# Side-chain variants of a minibinder against RutC

An aspartate on a surface loop of the aminoacrylate peracid reductase RutC marks the site examined here. A second aspartate and a methionine follow it, two glutamates lie on another loop, and the site extends along a helix that mixes leucines with charged residues.

The target sequence is: MSVQRQLTNERMSQIVTHNGTVYLAGQVGDDMNAGIEQQTRETLANIERLLDLAGTDKHNLLSVTIYLKDIDAHFEGMNAVWDKWLPKGVAPARATVESKLCEPEILVELSVVAALP

The starting design, a 69-residue minibinder that meets the target with two helices, is: SREARERERRRILRRRRMYQDELAALEREPPSEEDGDTYETWSRHSTRFAASVNGRIGRLERRLAEVEQ

Modelled complex:
């Protein structure tokens, strides 16, 4: 199967699909003054719109890596949003780690792999 | 602070540019017309995607106005 790329520029593609698997570029929120819950909600909404464009949805998540700027401060708030967002019975393989992110105001970033239905 | 406001302004502009580029890329990537079901599916997803992205651009423009006074 050939590699399909959507929303591509010279540095990256937002969506890469190969052999029934969808890879999203790392996603962050939009409002840099927002707290962890709003940044998480915005990030998940960005993920949803990209999954939809790719022809799949959040019921088909395979792997999610969550990067938190400060895991001790933000783990609970991120999970409060995540737990409400995730449909029952379809939790992906998930890792949550602490990492310096590309801008100091960014509290959370998600790296997502999903299946095509 | 002045530095914090300037970082916020740059982030807003960068996010808006990213969304504008996504809309432009979307218009360049129609699927093959040989499969009518595939084209129709793409058209529906593209319409929803564009509507969502335009909404986000609108919010970013309002926030930019707030940052700039």
């Amino acid at each position: 199967m050939s590699v399909q790329r959507q929303l591509t520029n010279e540095r990256m593609s937002q969506i890469v699909t190969h052999n029934g698997t969808v890879y999203l570029a790392g996603q962050v929120g939009d409002d840099m003054n927002a707290g962890i819950e709003q940044q998480t909600r915005e990030t998940l909404a960005n993920i949803e719109r990209l999954l939809d464009l790719a022809g799949t949805d959040k019921h088909n998540l395979l792997s999610v890596t969550i990067y938190l700027k400060d895991i001790d401060a933000h783990f609970e708030g991120m999970n409060a949003v995540w737990d409400k967002w995730l449909p029952k019975g379809v939790a992906p393989a998930r890792a949550t780690v602490e990492s310096k992110l590309c801008e100091p105001e960014i509290l959370v970033e998600l790296s997502v792999v999903a299946a095509l239905p | 602070s002045r530095e914090a406001r300037e970082r916020e302004r740059r982030r807003i502009l960068r996010r808006r540019r990213m969304y504008q580029d996504e809309l432009a890329a979307l218009e360049r990537e129609p699927p093959s017309e040989e499969d009518g079901d595939t084209y129709e599916t793409w058209s529906r997803h593209s319409t929803r995607f564009a509507a969502s992205v335009n909404g986000r651009i609108g919010r970013l423009e309002r926030r930019l106005a707030e940052v700039e006074q």

Every structure and effect below is computed rather than measured, with effects obtained by comparing predicted interfaces. Each step mutates the working design, meaning the best variant so far, and is judged against it.

## Glu8→Arg, Phe49→Leu and Ser52→Leu

In the binder's first helix, Glu8 hydrogen-bonds to target Asn33 and lies near the like-charged Asp31. In its second, Phe49 rests against target Leu7, Arg49, Leu50 and Leu53, while Ser52 grazes that same arginine. After these mutations, the binder is predicted to lose affinity, and they are dropped. No reliable bound arrangement emerges, and the loss cannot be assigned to any one mutation.

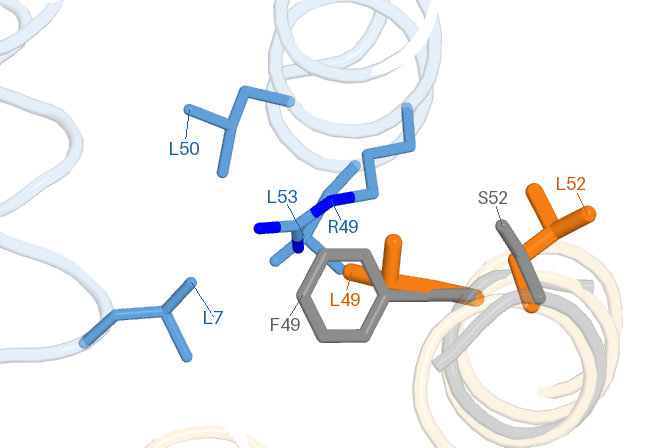
Phe49→Leu and Ser52→Leu are overlaid on the earlier pose, with old side chains gray, new ones orange, and target Leu7, Arg49, Leu50 and Leu53 blue. Only one of the repeated predictions is pictured each time, with dashes for its possible hydrogen bonds; the text follows the consensus of the predictions, so the two can differ.

## Arg15→His, Ser46→Tyr and Arg63→Glu

Binder Arg15 pairs with target Asp30 and bonds to the Val28 backbone, while binder Arg63 pairs with target Asp31 and bonds to the Asp30 backbone. Ser46 brushes target Leu53. What this variant does to predicted binding is reduce it, so it is set aside. Its placement is uncertain, although removing positive charge and adding a carboxylate beside an acidic loop is plausibly unfavorable.

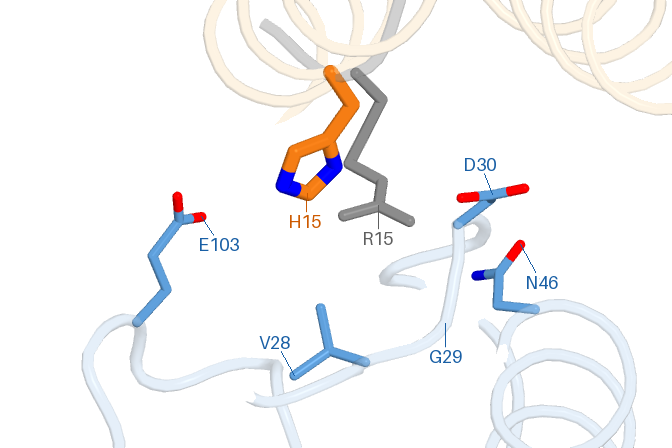
Arg15→His is overlaid on the earlier pose near target Val28, Gly29 and Asp30.

## Phe49→Gln

This step changes only binder Phe49, the ring lying among the target's leucines. The change hurts predicted binding and is not kept. The variant has no dependable pose, but a polar amide is probably a poor substitute for an aromatic ring on so hydrophobic a patch.

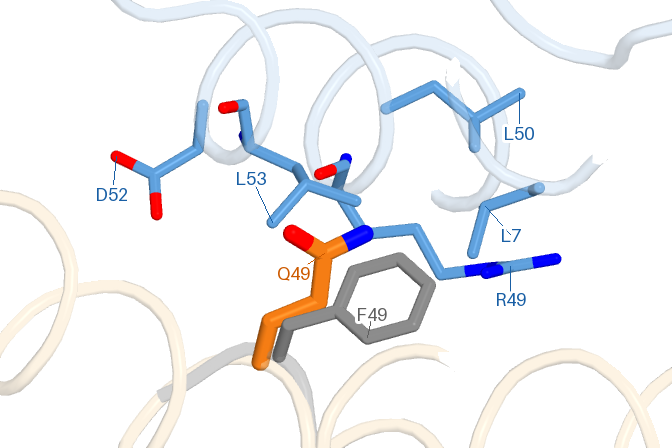
Phe49→Gln is overlaid on the earlier pose beside target Leu7, Arg49, Leu50 and Leu53.

## Glu29→Tyr

Glu29, at the end of the binder's first helix, lies against target Gln6 and hydrogen-bonds to the Leu7 backbone. With tyrosine here, the binder shows a computed loss in affinity, and the working design stands. The complex is too uncertain to reveal new contacts; the bulky ring may fit poorly at this edge.

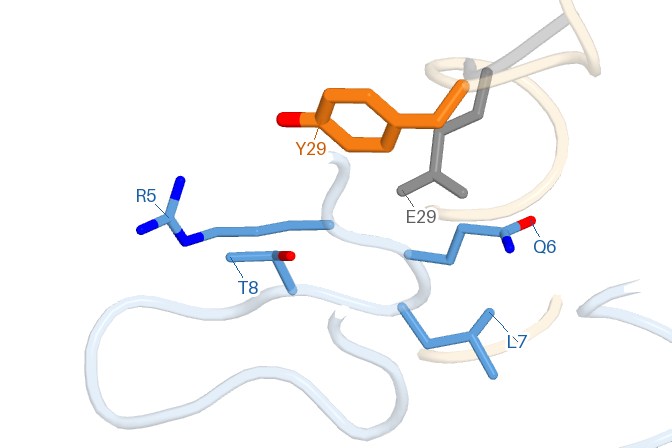
Glu29→Tyr is shown with target Arg5, Gln6, Leu7 and Thr8.

## Arg15→Tyr, Arg48→Gln and Phe49→Met

Binder Arg15 and Arg48 form salt bridges with target Asp30 and Asp52, respectively, and binder Phe49 covers the leucine patch. The combined effect is to reduce modelled binding, so none is retained. No trustworthy pose results, perhaps because both helices give up contacts at once.

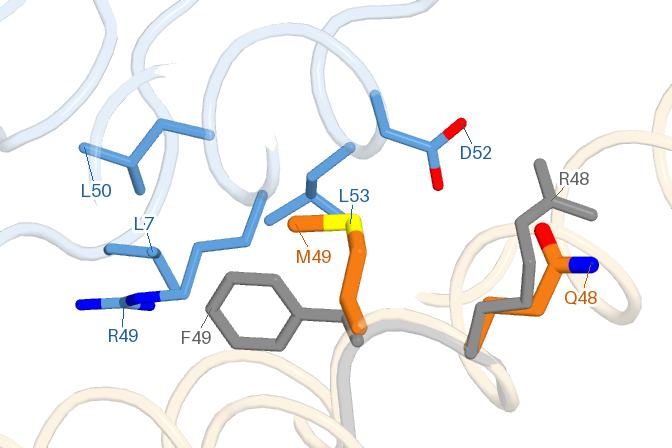
Phe49→Met and Arg48→Gln are overlaid on the earlier pose near target Leu7, Arg49, Asp52 and Leu53.

## Arg7→Met, Glu8→Trp and Ser52→Arg

Binder Arg7 pairs with target Glu105, Glu8 bonds to target Asn33, and Ser52 just reaches target Arg49. These changes hurt predicted binding and are discarded. The binding geometry is unresolved. A lost salt bridge or a new positive charge beside the target's arginine could contribute, but neither is tested alone.

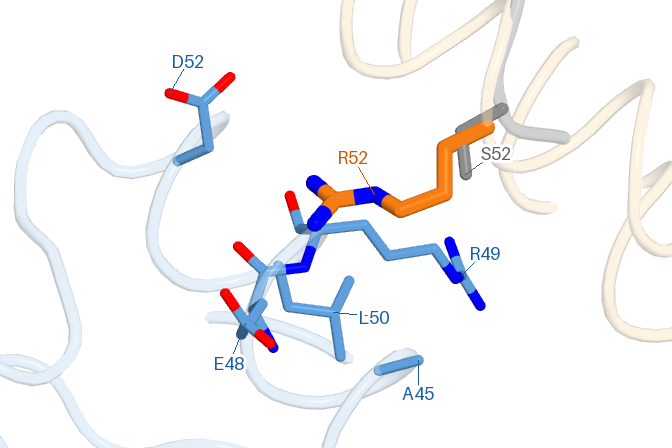
Ser52→Arg is overlaid on the earlier pose beside target Glu48, Arg49 and Asp52.

## Arg11→Tyr

Arg11, in the binder's first helix, leans on target Met32 and Glu103 without forming a salt bridge. After its mutation to tyrosine, the binder shows a large predicted gain in affinity, and this variant becomes the working design.

Tyr11 keeps both contacts, adds packing against target Asp30 and Ile106, and hydrogen-bonds to the backbone of target Gly29. A rigid ring tipped with a hydroxyl seems to suit the space between these two loops, offering a broad packing surface while satisfying a polar backbone group.

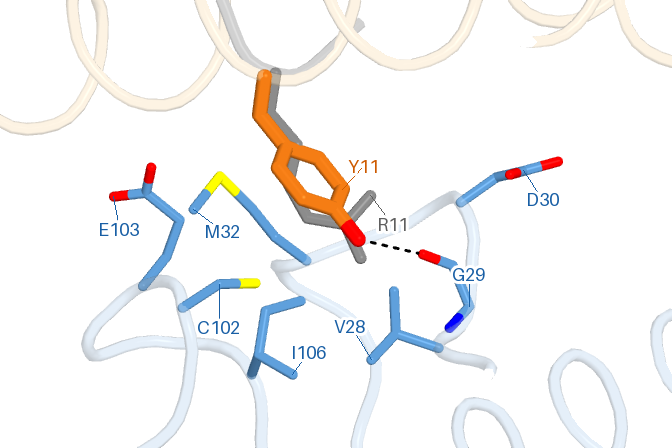
Arg11→Tyr is shown among target Gly29, Asp30, Met32, Glu103 and Ile106.

## Glu29→Leu

In the new working design, binder Glu29 only skims target Arg5. What leucine does to predicted binding is essentially nothing, so glutamate stays. Leucine makes the same glancing contact. The contrast with tyrosine at this position may reflect leucine's smaller size, or the position's looser involvement in this background.

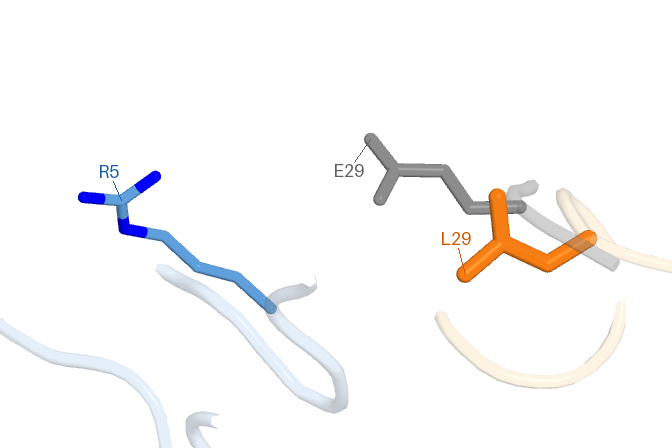
Glu29→Leu is shown beside target Arg5.

## Glu8→Tyr, Glu22→Met and Arg63→Met

Binder Glu8 touches target Met32 and Asn33 but sits near the negative Asp31. Binder Glu22 lies against target Leu7 and Gln14 and pairs with target Arg49, while binder Arg63 now lacks a steady partner. The combined change helps predicted binding, and all three mutations are carried forward.

Tyr8 hydrogen-bonds to target Asp31 and packs along Asp31, Met32 and Asn33. Met22 keeps the old packing without the salt bridge, and Met63 meets target Asp31. Elsewhere, binder Leu26 reaches target Leu7 and binder Ser52 bonds to target Arg49, though some other contacts lapse. Relief of charge repulsion and added nonpolar packing are plausible causes, but the contributions cannot be separated.

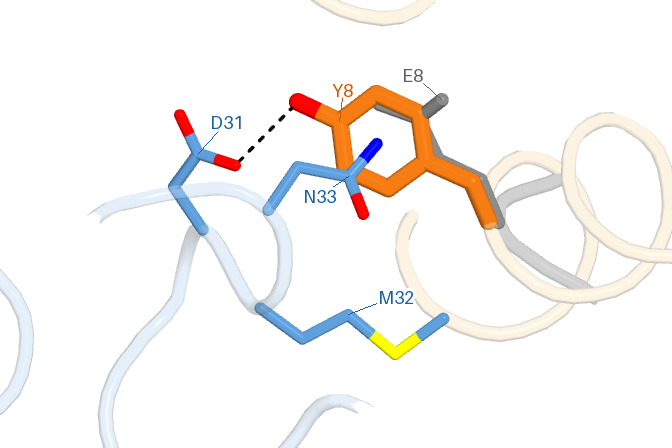
Glu8→Tyr is shown with target Asp31, Met32 and Asn33.

## Ser46→Ala

Ser46, in the binder's second helix, lies just within reach of target Leu53. After mutation to alanine, predicted affinity is on a par with the working design, which is retained. Alanine is equally peripheral, suggesting that the hydroxyl contributes little.

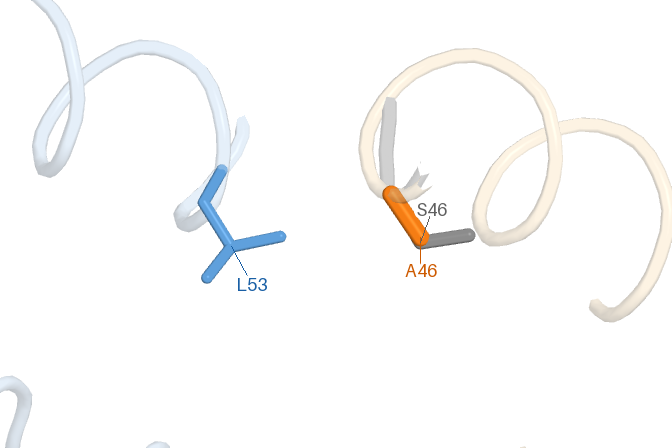
Ser46→Ala is shown beside target Leu53.

## Arg56→Ala

Binder Arg56 forms a salt bridge with target Asp30 but also lies against the positive target Arg49. Truncating it does essentially nothing to computed binding, and arginine remains. Alanine scarcely reaches either partner, so lost attraction and relieved repulsion may roughly cancel.

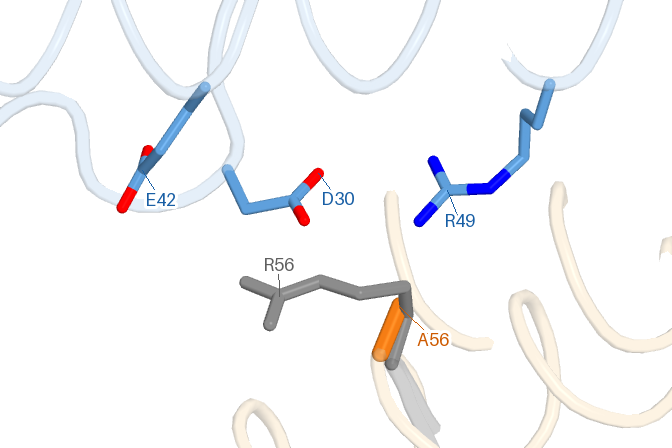
Arg56→Ala is shown with target Asp30, Glu42 and Arg49.

## Phe49→Ile

Binder Phe49 still spans target Leu7, Arg49, Leu50 and Leu53. The change to isoleucine hurts predicted binding severely and is rejected. Ile49 reaches only target Asp52 and Leu53. Binder Tyr11, Met22 and Leu26 also lose some packing, despite new contacts from binder Arg15 and Tyr19. Hydrophobicity alone appears insufficient: a short, branched side chain probably cannot cover the patch as the flat ring does.

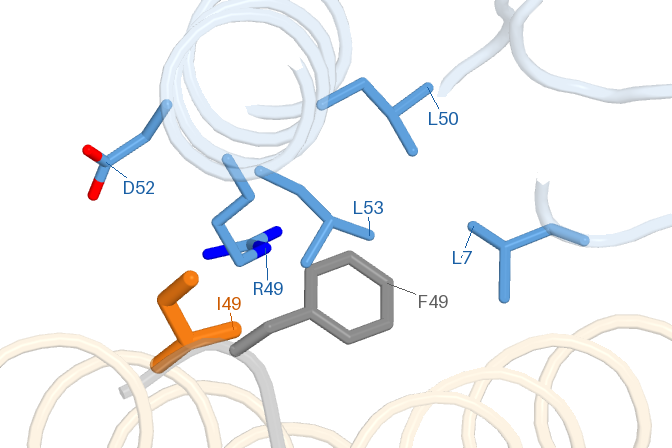
Phe49→Ile is shown among target Leu7, Arg49, Leu50, Asp52 and Leu53.

## Tyr8→Lys, Arg15→Met and His45→Leu

Binder Tyr8 covers target Asp31 through Asn33, Arg15 engages target Val28 and Asp30, and His45 contacts target Asp52 and Leu53. After these mutations, the binder is expected to lose affinity, so the working design stands. Lys8 retains only target Asn33, Met15 only target Val28, and Leu45 only target Leu53. The polar bonds lost at all three positions likely outweigh a new salt bridge between binder Arg59 and target Glu42.

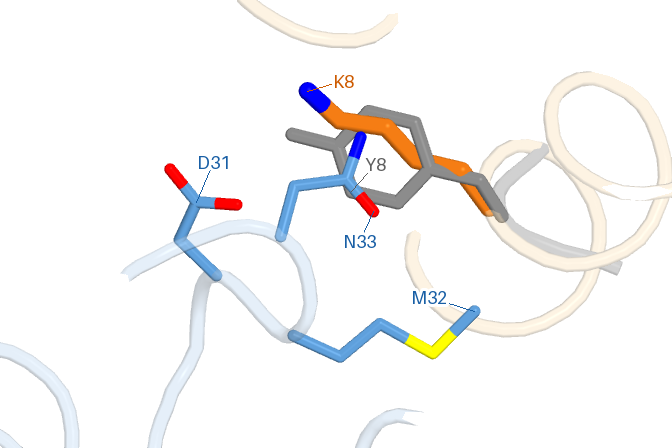
Tyr8→Lys is shown with target Asp31, Met32 and Asn33.

## Arg15→Lys

Binder Arg15 combines its salt bridge to target Asp30 with packing and a backbone hydrogen bond at target Val28. The effect of lysine is to reduce predicted binding, and arginine is kept. Lysine preserves the salt bridge but loses the valine, and binder Tyr11 no longer rests on target Asp30. Charge thus seems only part of the requirement, with arginine's longer reach and branched head serving both partners.

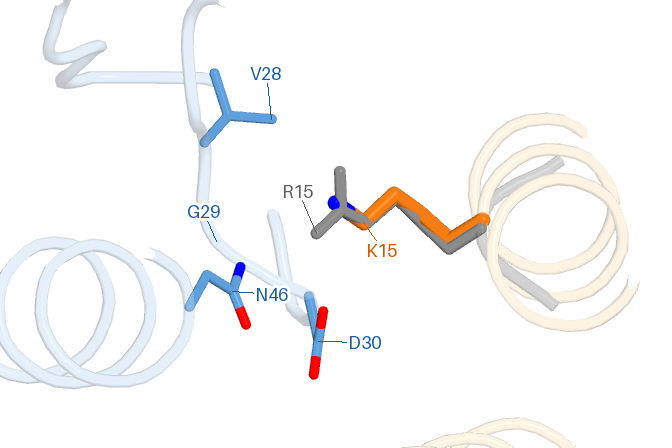
Arg15→Lys is shown with target Val28, Gly29, Asp30 and Asn46.

## Pro30→Ala

Pro30 lies in the binder loop after the first helix and makes no lasting contact with the target. The change to alanine helps modelled binding and enters the working design. Alanine has no stable target contact either, but neighboring Glu29 gains a hydrogen bond to the backbone of target Thr8. Removing proline's constraint may let the end of the helix settle more favorably.

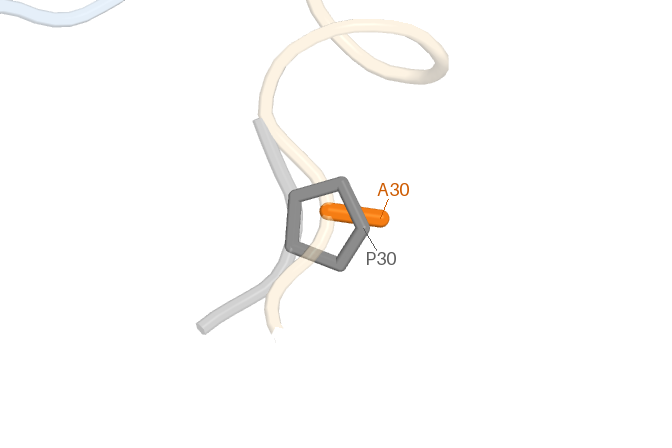
Pro30→Ala is shown with no target residue near enough to draw.

## Arg15→Tyr

Binder Arg15, still engaging target Val28 and Asp30, now becomes tyrosine with no accompanying mutation. Afterwards the binder shows a large predicted loss in affinity, and the variant is dropped. Tyrosine retains the packing and the backbone hydrogen bond but cannot form the salt bridge. Together with the lysine result, this suggests that the position needs both charge and backbone bonding.

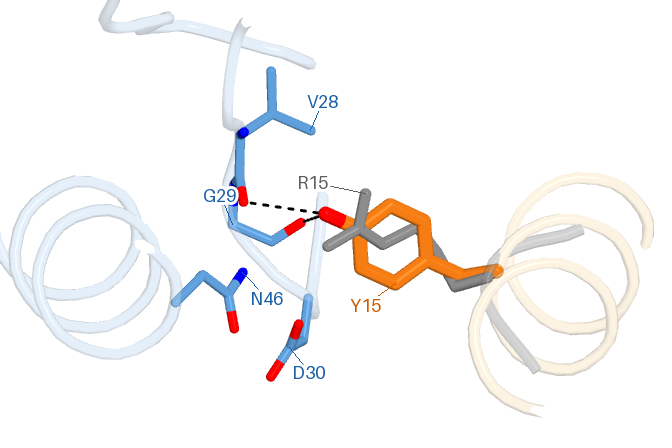
Arg15→Tyr is shown with target Val28, Gly29, Asp30 and Asn46.

## Leu60→Lys

Leu60, in the binder's second helix, makes only marginal contact with target Asp30. What lysine does to computed binding is reduce it sharply, so leucine stays. Lys60 packs against that aspartate and bonds to its backbone, while binder Arg7 and Arg15 lose packing on target Pro104 and Val28, respectively. These contacts do not readily explain so large a loss; leucine may help hold the binder's helices in place.

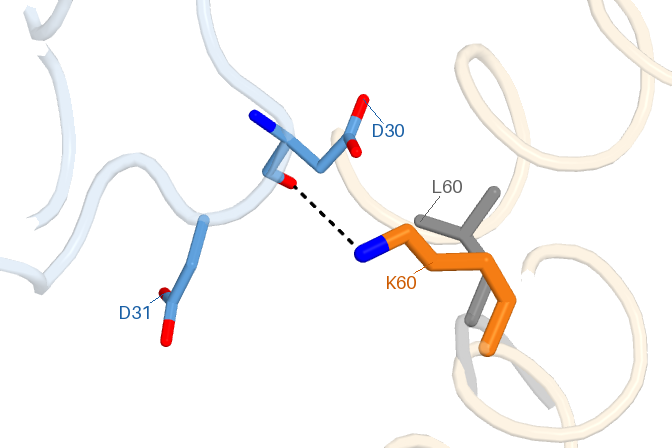
Leu60→Lys is shown beside target Asp30 and Asp31.

## Arg59→Met

Binder Arg59 sits at the fringe of target Asp31, Gln38 and Glu42. The change to methionine is neutral for predicted binding and is not adopted. Met59 settles against target Asp30, apparently exchanging weak contacts for one of similar value.

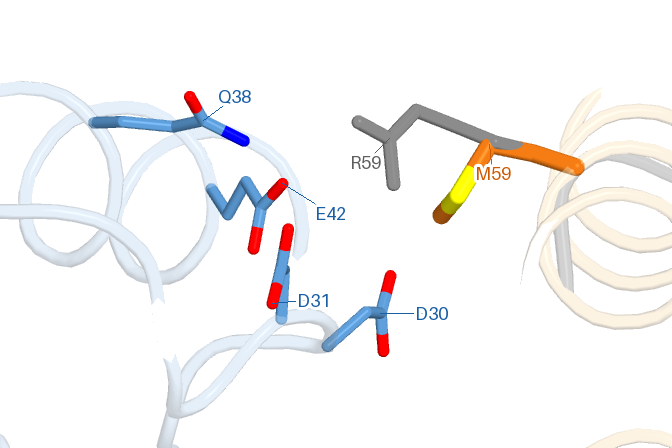
Arg59→Met is shown with target Asp30, Asp31, Gln38 and Glu42.

## The resulting design

The best design carries Glu8→Tyr, Arg11→Tyr, Glu22→Met, Pro30→Ala and Arg63→Met. Its interface is modelled with confidence, and it is predicted to bind far better than the starting design.

Its sequence is: SREARERYRRYILRRRRMYQDMLAALEREAPSEEDGDTYETWSRHSTRFAASVNGRIGRLERMLAEVEQ

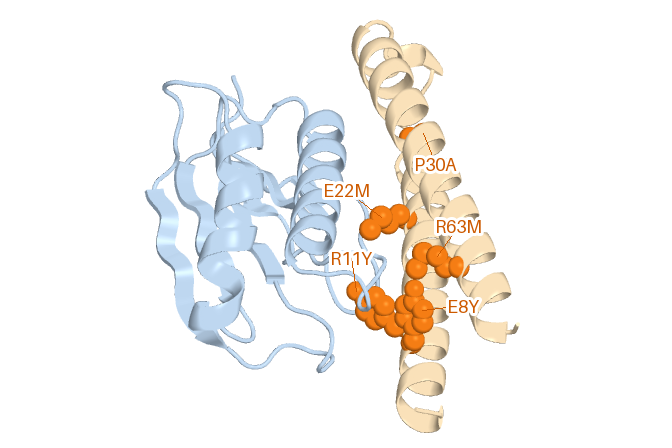
The whole final complex is shown with the target pale blue, the binder pale orange, and side chains that differ from the start as orange spheres.

## What the predictions favor against RutC

At the target's acidic loop, the predictions favor tyrosine at binder position 11, packing between the loops and bonding to target Gly29, and arginine at position 15, engaging both target Asp30 and the Val28 backbone. At the leucine patch they favor phenylalanine at position 49. Binder Tyr8, Met22 and Met63 are favored as a group, and alanine is preferred to proline at position 30. Binder Arg7, Arg14 and Arg48 supply surrounding salt bridges, and Tyr19 bonds to target Asp30 and Asn46, although none of these binder residues is varied alone.

Binder positions 46, 56 and 59 each tolerate the single substitution tried, and position 29 accepts leucine. The predictions argue against smaller or polar replacements at 49, lysine at 60 and, at least in the starting background, tyrosine at 29. At position 15, they disfavor side chains that keep only arginine's charge or only its backbone hydrogen bond.